Interviewer: The target is an esterase/lipase superfamily enzyme from Pseudomonadota, possibly a single domain of it.

Target sequence: MAAKNSHDRTIVHGCSLGAFQAASLVFRHPHLFRKLVAFSGRYDLTMKVESFGDLFDGYYDDSVYFQTPTHFLPGLGADWRLDRLREINIVLTIGDADPFLDNNRYLSRLLGEKNIRHHLHVWDGRAHRAGAWRRMAPLYI

Starting minibinder sequence: PPPKRPLLISFGPDGDLYLYNPDAPRGRPLKVVRMAEEFPDPRQRKLIMAAVMAFIERFLERADQ

A model of the two together, with the target as the first chain:
Amino acid sequence: MAAKNSHDRTIVHGCSLGAFQAASLVFRHPHLFRKLVAFSGRYDLTMKVESFGDLFDGYYDDSVYFQTPTHFLPGLGADWRLDRLREINIVLTIGDADPFLDNNRYLSRLLGEKNIRHHLHVWDGRAHRAGAWRRMAPLYI
Amino acid sequence: PPPKRPLLISFGPDGDLYLYNPDAPRGRPLKVVRMAEEFPDPRQRKLIMAAVMAFIERFLERADQ
């Protein structure tokens, strides 16, 4: 392990909207990170669930596509990016009553179809709150 | 030299950004960008976060060169 090269040792974490940001960053630049820890994420900001609406208000182009993990992963070809993603430690958490549960299971399925190792941990209840995230952090980060 | 702890970049639920000391990751971030307080308008905050993400990406890519 290179002692002065901090980016190959870098962990990215995020909660809720921050989980999307963390995942998008890591999946688009897998060479730069070693671990992703995403709590209670929505990996498609265009979806509508409960009171959460399309954050782009119908706007959609290649930049939205390429920043959205559940949109670009199915089309990701066999190349260096997939090889790097398979070396990253990926941890996802989601509450079993969280409106984003199905989206988390969908991301997990997409990752599995691309042979990208990951762990999806499902917690009891909504778990979409700071108290739950404080309990998750020492377990997974 | 001793192994260093990994750098931790954390994105909060409101877009706040936290950078943690690799030697002291618990409870005391090195840097906090309080996006919700600095940019209360959600549209402005979204634009600023995109710029911050782009800066982080460029910085990390340059450091890898």
């Amino acid at each position: 392990m290179a002692a002065k090269n901090s980016h190959d040792r870098t962990i990215v974490h995020g909660c809720s909207l921050g989980a999307f940001q963390a995942a998008s960053l890591v999946f688009r630049h897998p060479h730069l990170f070693r671990k992703l820890v995403a709590f209670s994420g929505r990996y498609d900001l265009t979806m509508k669930v409960e009171s959460f609406g399309d954050l782009f208000d119908g706007y959609y182009d290649d930049s939205v596509y390429f920043q959205t993990p559940t949109h670009f992963l199915p089309g990701l070809g066999a190349d260096w990016r997939l090889d790097r993603l398979r070396e990253i430690n990926i941890v996802l958490t989601i509450g079993d009553a969280d409106p984003f549960l199905d989206n988390n299971r969908y991301l997990s399925r997409l990752l599995g179809e691309k042979n990208i190792r990951h762990h999806l941990h499902v917690w009891d209840g909504r778990a979409h709150r700071a108290g739950a995230w404080r309990r998750m952090a020492p377990l997974y980060i | 030299p001793p192994p260093k702890r990994p750098l931790l970049i954390s994105f909060g639920p409101d877009g706040d950004l936290y950078l943690y000391n690799p030697d002291a990751p618990r409870g005391r971030p090195l840097k906090v960008v309080r996006m919700a307080e600095e940019f209360p308008d959600p549209r402005q905050r979204k634009l600023i976060m995109a710029a911050v993400m782009a800066f982080i990406e460029r910085f990390l890519e340059r450091a890898d060169q």

Designer: None of these binders has been made or tested, so every structure and binding effect is a prediction.

Interviewer: If we introduce P6Y and F11N into the binder, should we expect an improvement?

Designer: No, expect a decline. In the starting design, our reference, P6 rests against target R9. Binder F11 pairs its backbone with target H13 and C15 and lays its ring against V12, G18, Q21, A22 and L25. The variant cannot be placed reliably. Polar asparagine may suit that largely hydrophobic patch poorly, though either replacement could be responsible.

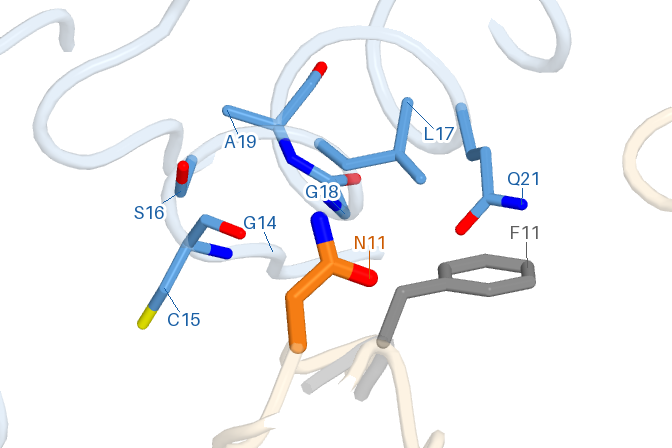
F11N overlaid on the earlier pose near target C15, G18 and Q21, with the old side chain gray, the new one orange and target residues blue. The close-ups each come from a single predicted structure, whose polar contacts are dashed; some don't hold up in repeat predictions, and the text doesn't count them.

Interviewer: What affinity change is expected from P6M, L8Q and I9S?

Designer: A decrease, with no dependable pose. Besides altering the contact with target R9, this changes the binder's first strand, where L8 lies against target I11 and I141, and I9 against target T10. Making both polar plausibly costs hydrophobic contact and loosens the strand pairing.

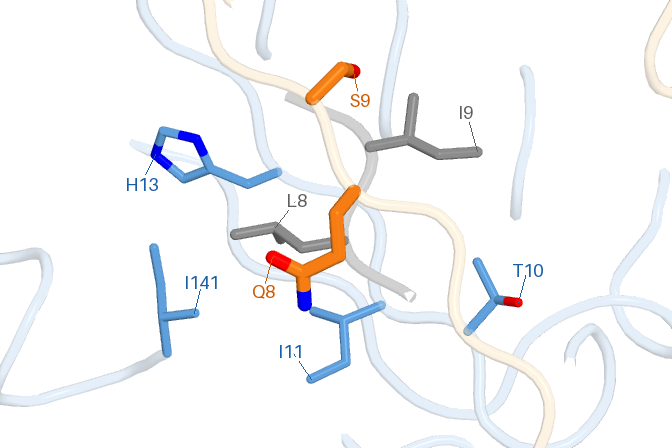
I9S and L8Q overlaid on the earlier pose beside target T10, I11, H13 and I141.

Interviewer: What's the verdict on F11I with D64A?

Designer: Neutral, with predicted binding unchanged. Isoleucine keeps the backbone bonds and still meets target G18, Q21 and A22, though not V12 or L25, so an aromatic ring seems optional. Position 64, on the binder's helix, only grazes the target either way.

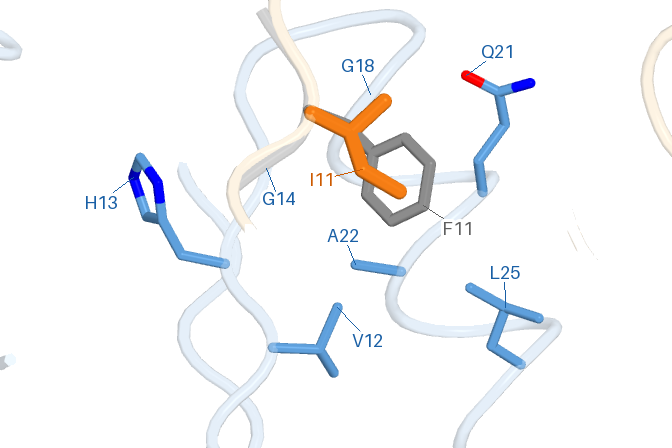
F11I among target V12, G18, Q21, A22 and L25.

Interviewer: Should K4R, L8S and M49F improve the binder?

Designer: No, expect no meaningful change. Binder position 4 lets go of target R9, and serine gives up most of L8's contact. In a binder loop, however, F49 settles against target F20, Q21 and Q67, where methionine only brushed Q21. Gains and losses may cancel.

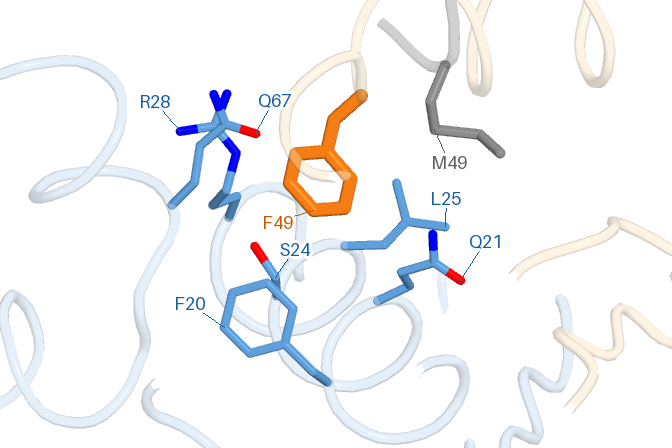
M49F near target F20, Q21 and Q67, with the old binder overlaid on the new pose.

Interviewer: How is affinity expected to change with P6D and E57L?

Designer: Hardly at all. Binder D6 adds a salt bridge to target R9, and binder K46 gains one to target D57. On the binder's helix, leucine forfeits E57's salt bridge to target R28 and hydrogen bond to H29, leaning on H29 and L32 instead. That salt bridge appears replaceable.

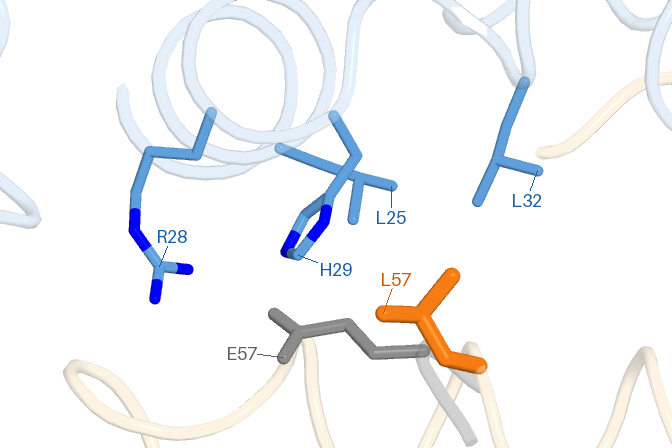
E57L beside target L25, R28, H29 and L32.

Interviewer: What's the verdict on P13V and L60A?

Designer: Unfavourable, with weaker predicted binding and an uncertain pose. In the reference, the binder's loop residue P13 touches target W133, and its helical L60 covers target L32 and F33. Alanine may be too short for that hydrophobic pair, but valine could also disturb the loop.

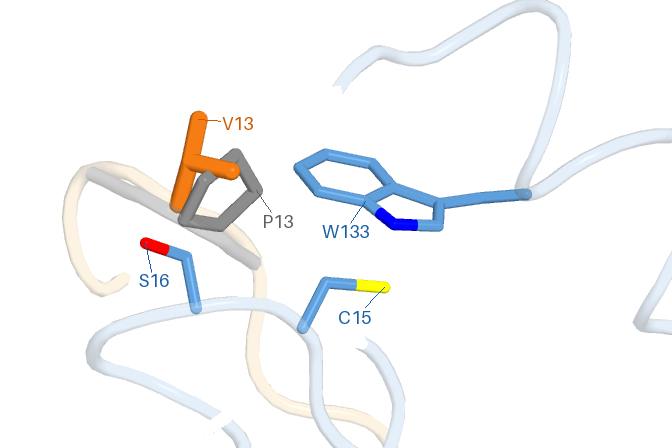
P13V near target C15, S16 and W133.

Interviewer: If we introduce I9L and D64Y, should we expect better binding?

Designer: No, expect much the same. Binder L9 keeps the backbone bonds to target I11 and H13 but loses side-chain contact with T10. Binder Y64 reaches further than aspartate, touching target S6 and hydrogen bonding to T10, while binder L60 slips off target L32.

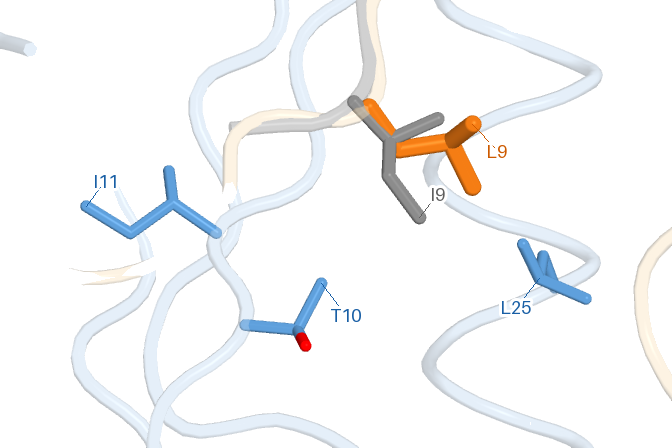
I9L near target T10, I11 and L25.

Interviewer: What is the expected affinity change for I9R, P13E and L60N?

Designer: A decrease, and the binder finds no convincing placement. The nonpolar residues that met target T10, W133, L32 and F33 all become charged or polar. Such groups are costly to bury without partners, a likely explanation that singles out none of them.

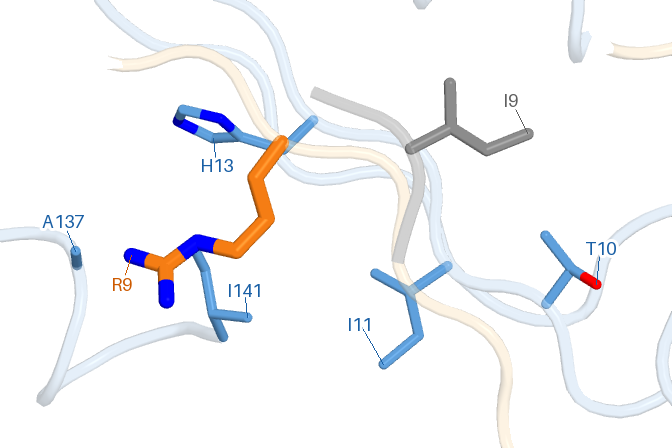
I9R overlaid on the earlier pose near target T10, I11 and H13.

Interviewer: And the verdict on K46P with E57Q?

Designer: Strongly favourable: predicted binding improves greatly, and this becomes the reference. Binder K46 hydrogen bonded to the backbone of target L55. Proline instead nestles against target F56, Y59 and V64, with a backbone bond to Q67, and binder P42 and R43 join in on that aromatic patch. Binder Q57 trades glutamate's contacts for one with target L32. A stiffer, less polar loop may fit better, although the replacements aren't separated.

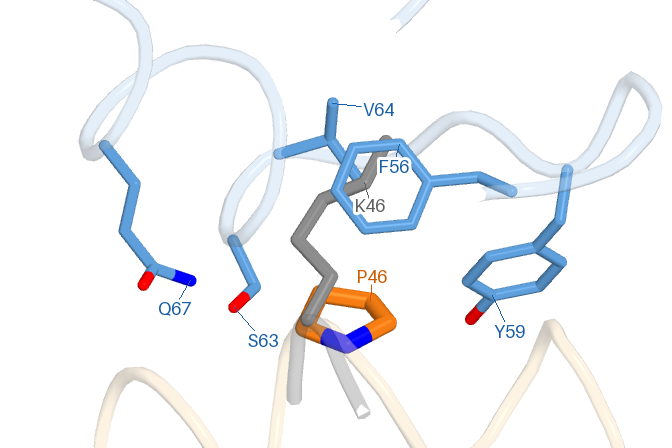
K46P near target F56, Y59, V64 and Q67, with the old binder overlaid on the new pose.

Interviewer: Should adding F11Y and R43K improve on that?

Designer: No, expect no real change. Tyrosine keeps phenylalanine's backbone pairing and most of its contacts, missing target L25. Lysine only skims target Y59, where arginine lay against it. Both conservative replacements seem tolerated.

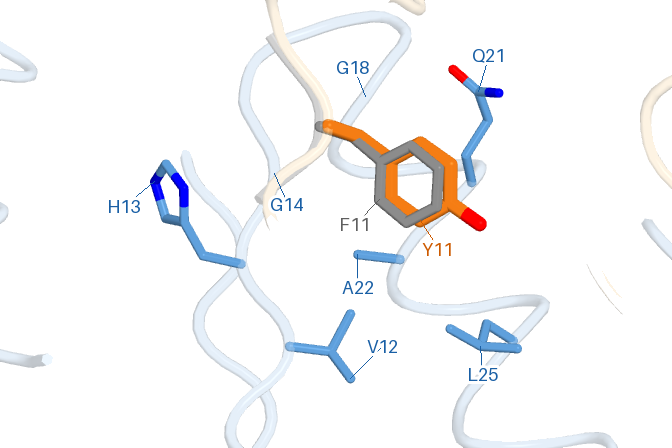
F11Y among target V12, G18, Q21, A22 and L25.

Interviewer: What affinity change is expected for P6Y with L8A?

Designer: A decrease. Tyrosine lies against target R9 and I11, but P6's backbone bond to target T10 disappears, as do binder R5's bonds to target T10 and L32. Alanine scarcely reaches target I11, which leucine covered. Since the variant with L8S held level, that lost contact alone is a doubtful explanation.

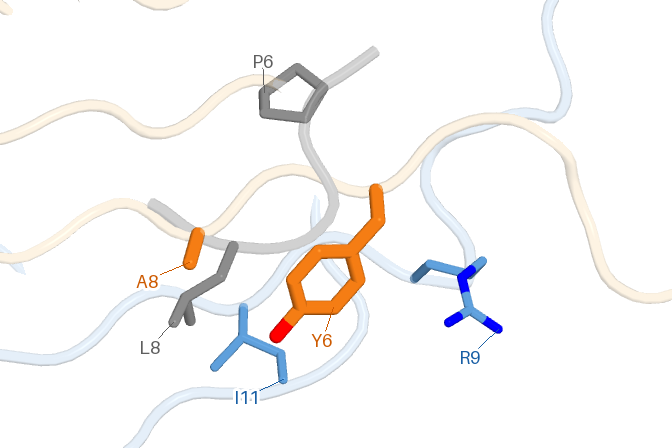
P6Y and L8A beside target R9 and I11, with the old binder overlaid on the new pose.

Interviewer: What's the verdict on L7V and E61R?

Designer: Neutral in the prediction. Valine keeps leucine's backbone pairing with target I11, extends it to R9 and touches T10. The pose shifts, and binder R5 and P6 lose their bonds to target T10, perhaps offsetting that gain. Binder position 61 makes no lasting contact either way.

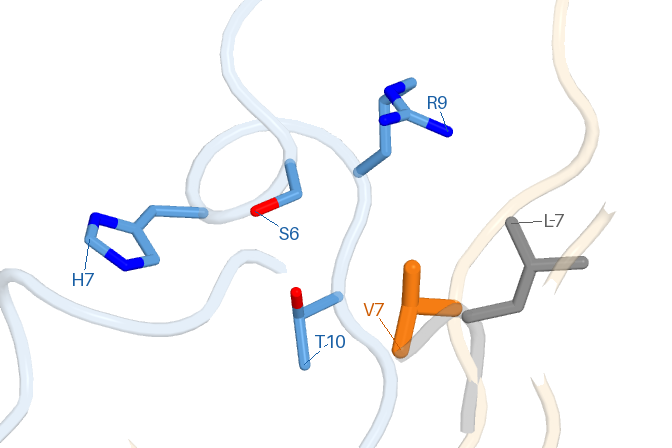
L7V near target S6, H7, R9 and T10.

Interviewer: If we introduce P6I, L47F and M49Y, should the binder improve?

Designer: No, expect a probable decline, though it's uncertain. Binder F47 reaches target F56, Y59 and V64, where leucine only brushed S63. But binder Y49 abandons methionine's contacts with target L45, L55 and F56 for Q67, and binder I6 touches target R9 without the bond to T10. The pose moves, perhaps because the bulkier loop fits differently.

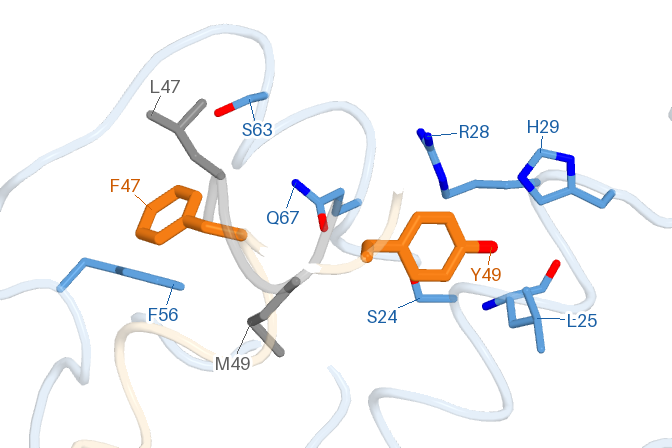
M49Y and L47F near target L25, F56, S63 and Q67.

Interviewer: What is the expected affinity change for I9A and E61K?

Designer: A decrease. Alanine retains the backbone pairing but loses isoleucine's contact with target T10, and the pose shifts. Binder position 61 stays clear of the target. With leucine tolerated at binder position 9, and serine, arginine and alanine all in declining variants, I infer a preference for hydrophobic bulk.

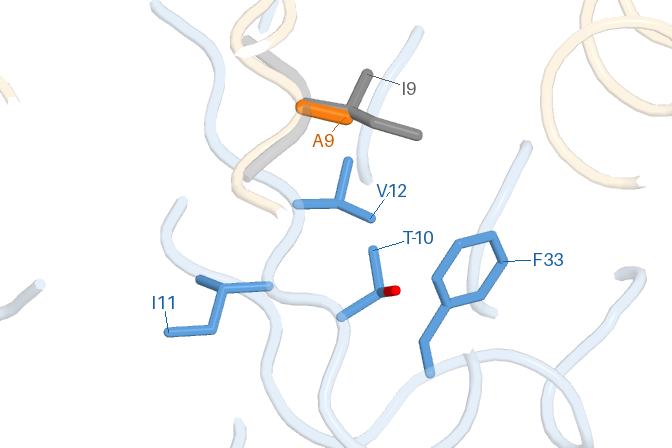
I9A beside target T10, I11, V12 and F33.

Interviewer: What's the verdict on G12D, P29R and K31R?

Designer: Very favourable, with a large predicted gain, so this is the new reference. Yet the contacts don't explain it. At the end of the binder's first strand, D12 loses glycine's backbone pairing with target G18 and only grazes C15 and G18. Binder positions 29 and 31 have no stable target contact before or after. The pose shifts, bringing binder P1 against target M1 and binder K4 beside target R9, despite their like charges.

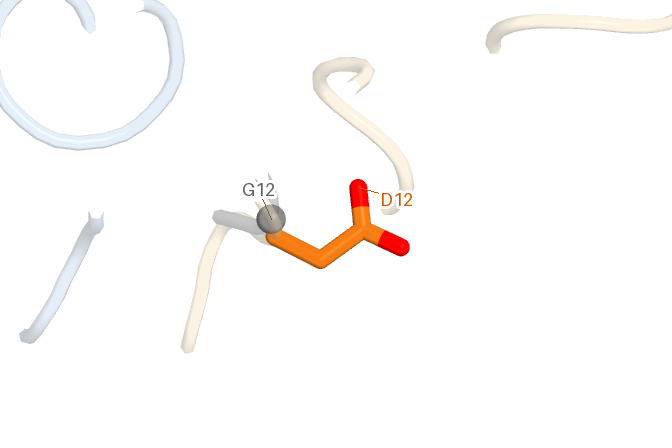
G12D, with no target residue close enough to be drawn.

Interviewer: Should we expect P13G and D14E to improve binding?

Designer: No, expect it to stay level. Glycine gives up proline's contacts with target C15 and W133, only brushing C15, S16 and L17. Binder position 14 loses its faint touch on target L17. These loop contacts appear dispensable here.

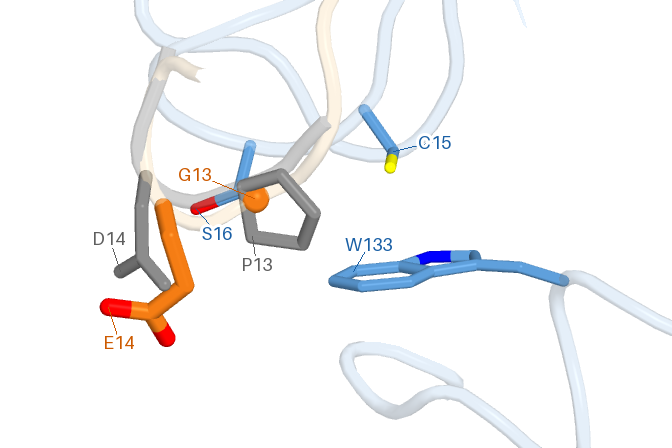
P13G and D14E near target C15, S16 and W133.

Interviewer: What affinity change is expected for P13G with A50P?

Designer: An increase, and both replacements are kept. Glycine again sheds the contact with target W133, and helical position 50 has no persistent target contact as alanine or proline. Elsewhere, binder D12 pairs its backbone with target G18, and binder G15 and R45 make backbone bonds to target Q21. Since P13G with D14E was neutral, proline may help by shaping the binder, alone or together with glycine.

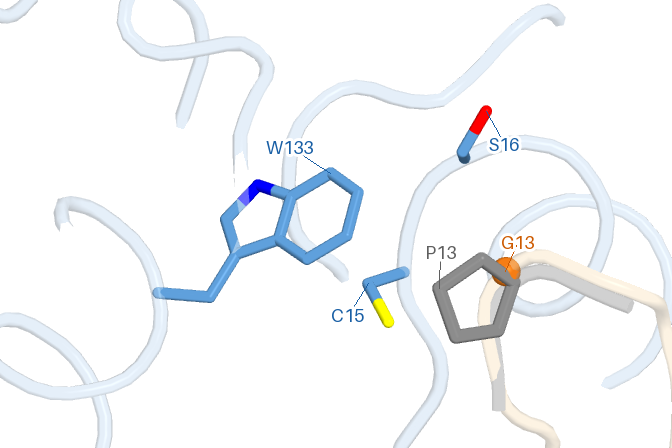
P13G near target C15, S16 and W133.

Interviewer: Which design is best overall?

Designer: That one, carrying G12D, P13G, P29R, K31R, K46P, A50P and E57Q. It is predicted to bind far better than the start, with a confidently modelled interface.

Final sequence: PPPKRPLLISFDGDGDLYLYNPDAPRGRRLRVVRMAEEFPDPRQRPLIMPAVMAFIQRFLERADQ

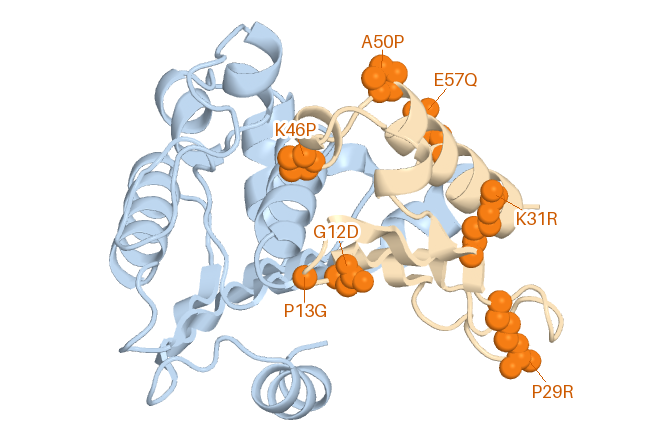
The final complex, with the target pale blue, the binder pale orange and side chains that differ from the start as orange spheres.

Interviewer: So what does this target want from a binder?

Designer: The predictions favor a strand, binder positions 7 to 12, whose backbone pairs with target R9, I11, H13, C15 and G18. Position 9 seems to want isoleucine or leucine, near target T10, V12 and F33. Position 11 suits phenylalanine, tyrosine or isoleucine against target G18, Q21 and A22.

They also favor a loop with nonpolar P46, L47 and I48 covering target L17, L25, L45 and F56, and a helix laying hydrophobic M53, I56 and L60 across target L25 and L32. A salt bridge to target R28 appears unnecessary. The favored design also has D12, G13, R29, R31 and P50, whose individual contributions are unresolved.

Avoid small or polar residues at binder positions 9 and 60, asparagine at 11 and tyrosine at 6. Each appears only in variants predicted to bind more weakly, though always alongside other replacements.